A minibinder against a bacterial methylated-DNA--protein-cysteine methyltransferase

The target was a bacterial methylated-DNA--protein-cysteine methyltransferase, from a family that repairs alkylated guanine in DNA. Its site combined helices and loops, with many leucines, a phenylalanine and several polar side chains.

Target sequence: MRFTYHAMSSPVGLLFLARSERGLRYLEYMDRKSLKRMIASHAAAAPGATWEPSLLALKPAVDQLEEYFNGMRTEFSLALDPVGSDFQRAVWKELLKIPYAETRAYGEIGRAIGQPKAARAVGLANNQNPIAIIVPCHRVIGASGSLTGYGGGLQRKKWLLQHELRFGLPAGKAGELFGGTPARGTPKRSGR

Starting sequence of the 63-residue binder: MKLPGSDFTIEEVEEIIKAMEKKLGERMAKALRLKIGILSQDPKQRKELNEFIKKAKKEVFGQ

Predicted starting complex, target first:
Amino acid sequence: MRFTYHAMSSPVGLLFLARSERGLRYLEYMDRKSLKRMIASHAAAAPGATWEPSLLALKPAVDQLEEYFNGMRTEFSLALDPVGSDFQRAVWKELLKIPYAETRAYGEIGRAIGQPKAARAVGLANNQNPIAIIVPCHRVIGASGSLTGYGGGLQRKKWLLQHELRFGLPAGKAGELFGGTPARGTPKRSGR
Amino acid sequence: MKLPGSDFTIEEVEEIIKAMEKKLGERMAKALRLKIGILSQDPKQRKELNEFIKKAKKEVFGQ
């Protein structure tokens, strides 16, 4: 298995990006960890893997994330390679259906994957999402509106949700209520 | 009973949300509920929360 990787700055801190030949595999918050430590944290899951730094390989993801953080992008068009159990992948697939600036309850995700009693297990799978932001685990909340269960921390979850509310609502007086205007000049990119 | 971290009752907030849905649609009502929920979870944001609810009330009721 060959990985390429890059670290990028963002409003939510330094981000570790890694991709396989199949697509983006990791988007993780580095906090104060080095690239070496981030790579080492994945060694058991990918024994014998090679890791090469490459901005060029990660540039499509970096560019789209920069557009997202600038309020100019509401959807990502990147090939993704999230690895996990069948249950985890089913949850992450449902996350990808949650529109920008919208949320779903954990129970709604459970029902959508045919597991109506599995809200707690959905929460665990949501927390284990390997590709933060792009697979939008921050958009899943408790039935009462609680923001529990985010692997990147509640501060980041609040920031991402408020960011999306600021830029993701229709123009006009209602949009002004949320403190933002729709992104200027950059059309939403279509794609899968 | 009062919404945590605010000067408003849960009933008052729910009435504002229902009015937002009627006036501007389900997406806007859900966004309103989400932002209120985010702000209500931090006591340090009480002033911001109250100001936001007042603005939402004015938007839907003209007050």

Every structure here, and every gain, loss or absence of change, was computed rather than measured.

The binder's second helix ran across the site, from M28 and A31 against target L169 and F178 to I38 and Q41 against target L147. Its third helix rested on target L177 and F178.

The first trial changed G to W at position 37, a second-helix position with no consistent target contact. The design ranked lower than the start. The tryptophan lay against target I141, G145, S146 and L147 and hydrogen-bonded to the G145 backbone, but binder I38 lost target L147. The ring may have gained its contacts at the expense of better packing.

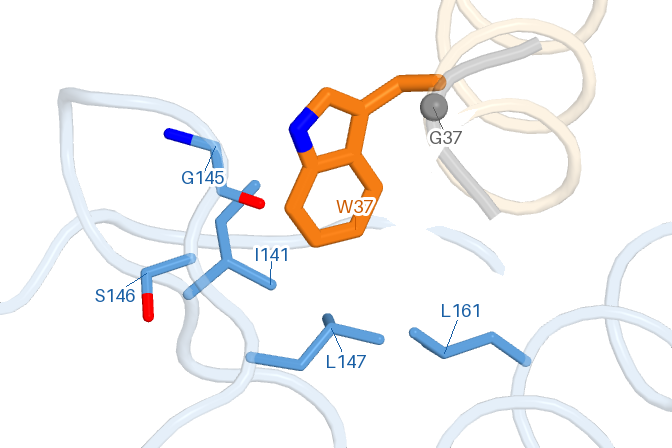
G to W at position 37 near target I141, G145, S146 and L147, with the old residue gray, the new orange and the target blue. Throughout, dashed lines are the polar contacts of just the one model drawn; the description keeps to bonds found in a majority of the models.

The second trial changed A to W at position 31, where the alanine's methyl group met target L169 and F178. Computed binding went down sharply. The binder could not be placed reliably, so the new contacts were unknown, though an indole ring was plausibly too large for the space.

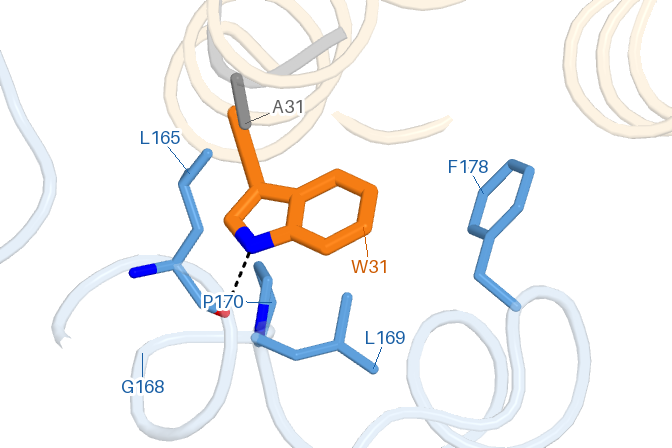
A to W at position 31, with target L165, L169 and F178.

Next came Q to F at position 41. The glutamine had hydrogen-bonded to the backbone of target G145 and leaned on L147. The substitution was expected to reduce affinity. Phenylalanine exchanged both contacts for target L154, while binder L32 reached target F178. The new packing apparently did not repay the lost attachment to the target loop.

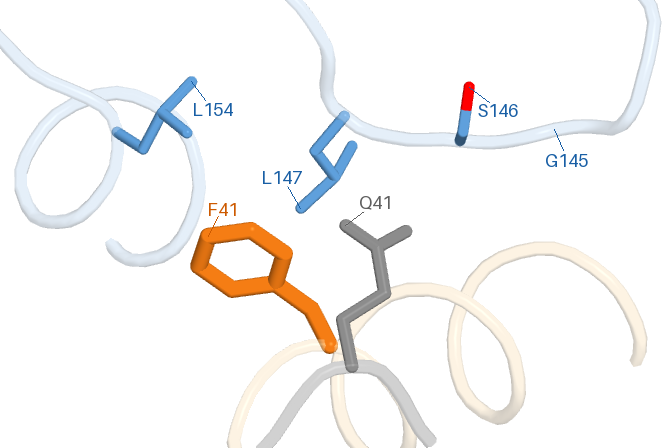
Q to F at position 41, with target G145, L147 and L154.

The fourth trial combined D to E at position 42, in a loop, with E to Q at position 59, in the third helix. The old residues only grazed target K158 and K173, respectively. The pair ranked higher and became the current lead. E42 formed a salt bridge with target K158 and a hydrogen bond with Q155, while Q59 settled against target K173. Glutamate's extra methylene probably supplied useful reach, but neither substitution was tested alone.

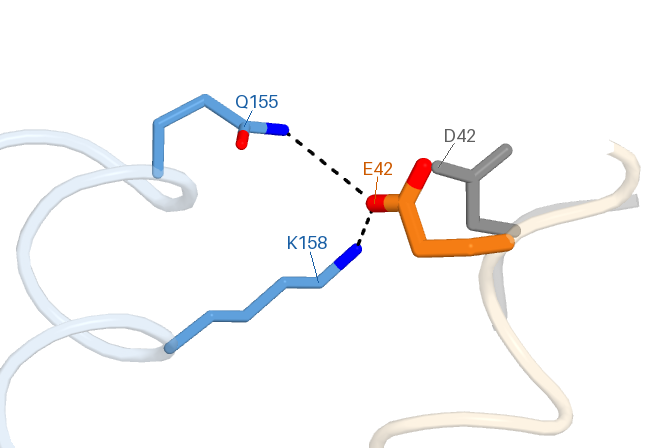
D to E at position 42, with target Q155 and K158.

The fifth trial changed A to M at position 31, again replacing the methyl group beside target L169 and F178. This was predicted to destabilize the complex. Methionine kept both neighbors and added target L165, so the contacts alone did not explain the loss. Even a flexible chain may have been too bulky where the helix approached closely.

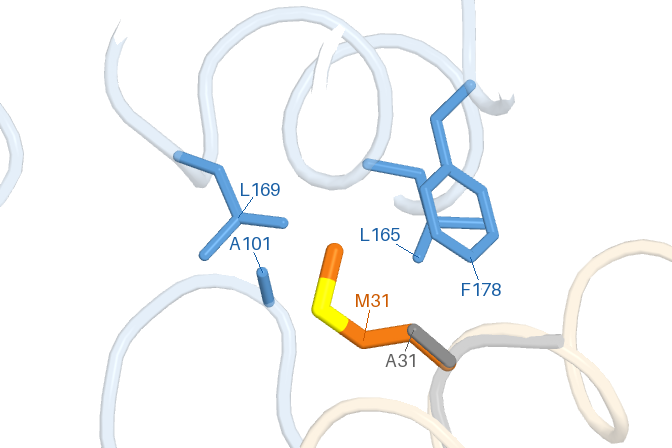
A to M at position 31, with target L165, L169 and F178.

L to F at position 34 replaced a second-helix leucine nestled among target T103, L161 and L165. The design ranked far lower than the current lead. No dependable bound arrangement emerged; a broad, flat ring may have fitted poorly where a branched aliphatic chain had sat.

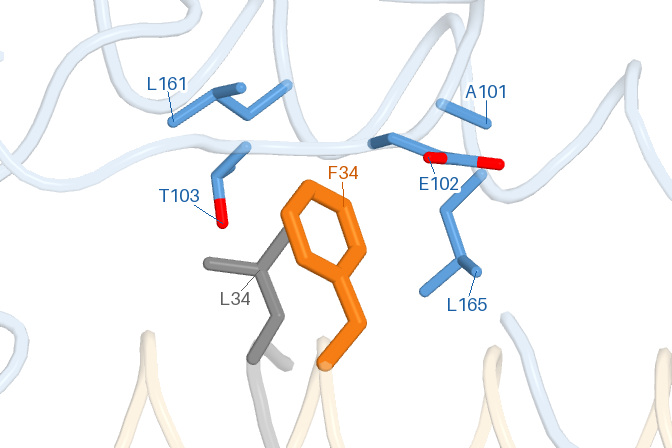
L to F at position 34, with target T103, L161 and L165.

The seventh trial changed M to W at position 20, in the first helix, where methionine only brushed target L177. Computed binding went up, and the substitution was carried forward. Tryptophan covered target A174, L177 and F178, probably because its larger ring could span this nonpolar patch. Binder M28 shifted from target F178 to P170, binder K55 replaced A56 against target L177, and binder K35 gained a hydrogen bond to target Q162.

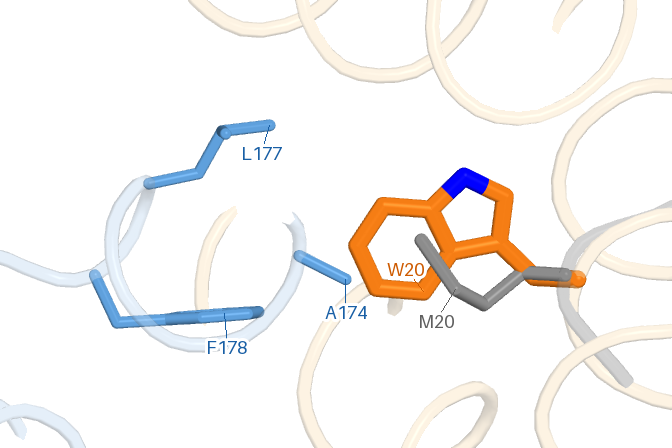
M to W at position 20, with target A174, L177 and F178.

Q to E at position 41 put a charge on the side chain that touched target L147 and bonded to the G145 backbone. Computed binding was essentially unchanged, and the current lead kept its glutamine. Glutamate stayed against target L147 and hydrogen-bonded to that residue's backbone instead. A similarly shaped polar residue apparently could hold the loop either way.

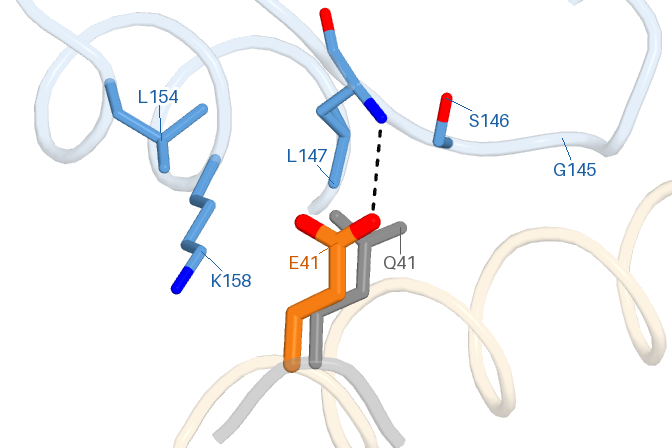
Q to E at position 41, with target G145, S146 and L147.

The ninth trial paired M to I at position 28 with L to V at position 34. The methionine had touched target L169, P170 and A174, and the leucine target T103, L161 and L165. Together the substitutions were expected to reduce affinity greatly. I28 kept target A174 but traded L169 and P170 for F178, and V34 lost target L161. Binder R27 gained a salt bridge to target E102, while binder Q59 lost a contact with target L177. Both new residues had less reach and were beta-branched, which suits helices less well, so either could have contributed.

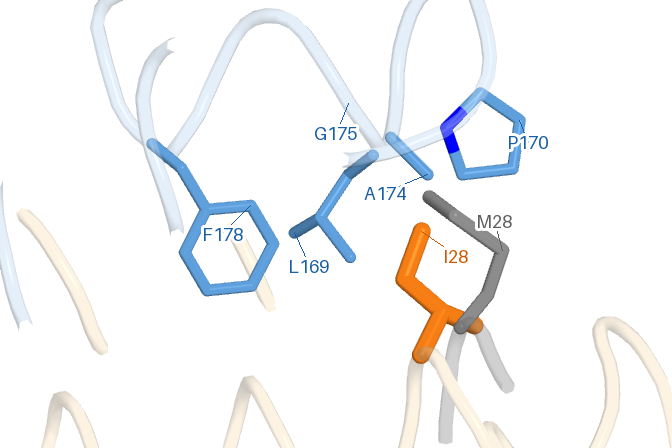
M to I at position 28, with target L169, P170, A174 and F178.

The tenth trial changed L to S at position 34, facing target T103, L161 and L165. Computed binding went down steeply. The model gave no trustworthy placement of the binder. A small polar serine presumably could not replace leucine's hydrophobic packing.

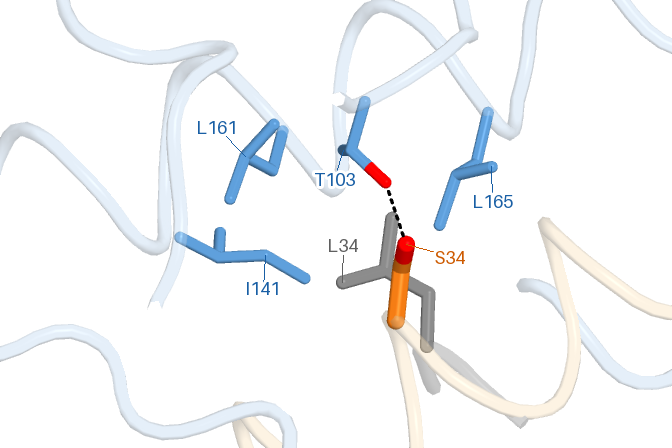
L to S at position 34, with target T103, L161 and L165.

Q to D at position 45 altered a loop residue that had no lasting contact with the target. The substitution was predicted to stabilize the complex and joined the current lead. Aspartate formed a salt bridge with target K158, already the partner of binder E42. Binder Q41 gained a hydrogen bond to the target L147 backbone, and both Q41 and E42 met target L154, although binder Q59 lost target L177. The added charge attraction may have drawn this end of the interface together.

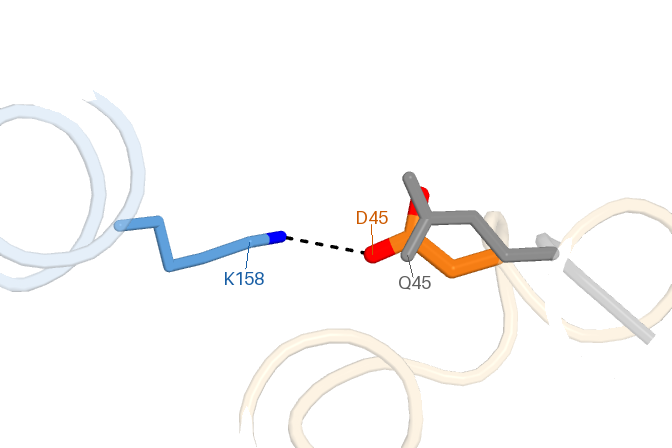
Q to D at position 45, with target K158.

The twelfth trial changed I to L at position 38, which lay among target L147, K158, L161 and Q162. The variant ranked lower. Leucine kept the same neighbors, but the hydrogen bonds from binder K35 to target Q162 and from binder Q41 to target L147 disappeared, as did the contact of binder E42 with target L154. Moving the side chain's branch point may have changed how the helix sat.

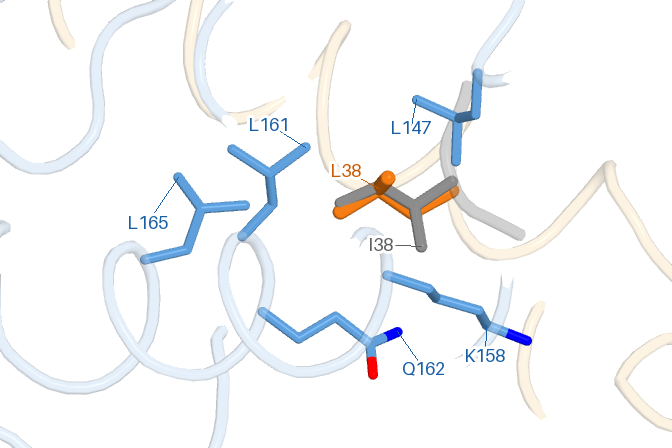
I to L at position 38, with target L147, K158, L161 and Q162.

L to V at position 34 was then tried alone, shortening the residue that met target T103, L161 and L165. Computed binding went down. Valine again failed to reach target L161, and binder K30 came near the like charge of target R104; both probably cost something. The drop was smaller than in the ninth trial, suggesting that I28 had added to that loss, although the current lead had changed in between.

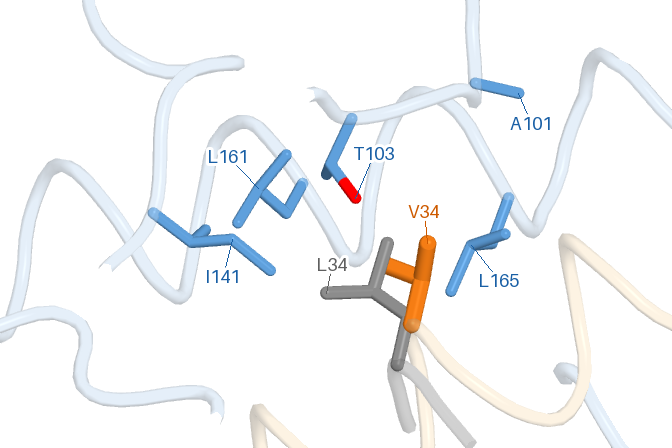
L to V at position 34, with target T103, L161 and L165.

The fourteenth trial combined R to E at position 27 with E to L at position 42. The arginine had hydrogen-bonded to the backbone of target G168, and the glutamate had engaged target L154, Q155 and K158. The pair was predicted to destabilize the complex severely. The bound geometry was too uncertain to assign contacts. Glutamate could not donate arginine's hydrogen bond, nor could leucine form a salt bridge, but the share of each in the loss was unknown.

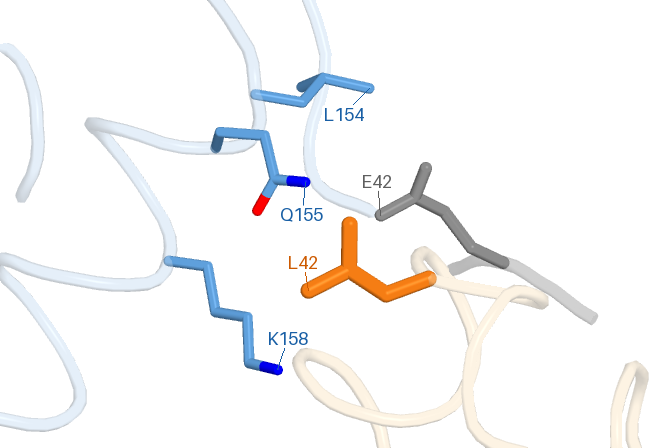
E to L at position 42, with target L154, Q155 and K158.

A to W at position 31 was tried again on the current lead, whose alanine still faced target L169 and F178. It ranked far lower. This time the tryptophan could be placed, against target L165, L169 and F178. Binder M28 lost target A174, and binder K35 and Q41 lost their hydrogen bonds to target Q162 and L147, respectively. Losses spread so far along the helix suggested that the ring acted as a wedge.

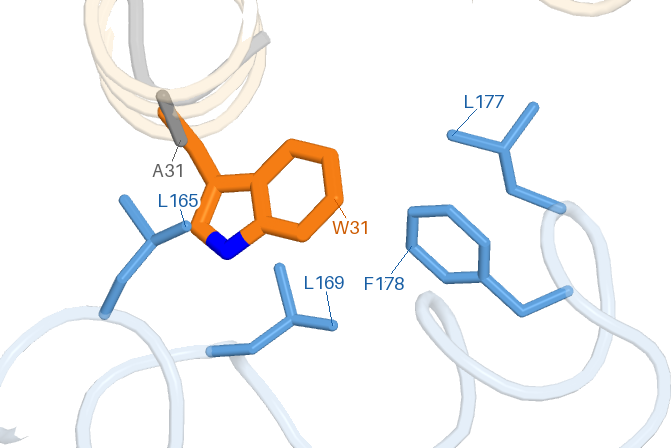
A to W at position 31, with target L165, L169, L177 and F178.

The best design carried M to W at position 20, D to E at position 42, Q to D at position 45 and E to Q at position 59. It ranked far higher than the start, and its interface was predicted with confidence.

Final sequence: MKLPGSDFTIEEVEEIIKAWEKKLGERMAKALRLKIGILSQEPKDRKELNEFIKKAKKQVFGQ

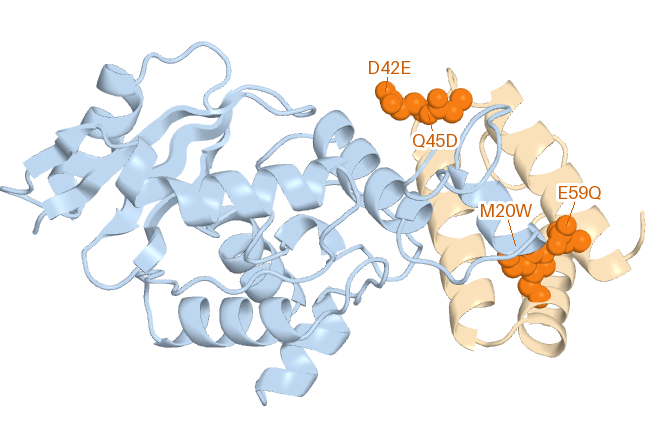
The final complex, with the target pale blue, the binder pale orange and side chains differing from the start as orange spheres.

The predictions favored a closely fitted second helix: small alanine at position 31 against target L169 and F178, leucine at 34 against target T103, L161 and L165, and isoleucine at 38 among target L147, K158, L161 and Q162. At one end they favored tryptophan at 20 over target A174, L177 and F178, with binder M28 and F52 retained on the same nonpolar stretch. At the other they favored glutamine or glutamate at 41, hydrogen-bonded to the target loop backbone, and acidic residues facing target K158. Aspartate at 45 was supported on its own, and glutamate at 42 only together with glutamine at 59.

The changes to avoid, by these predictions, were bulk at binder positions 31 and 37, phenylalanine at 41, altered size or branching at 34 and 38, and joint removal of the polar contacts at 27 and 42. Computed gains came from extending contacts around the edges while leaving the central helix intact.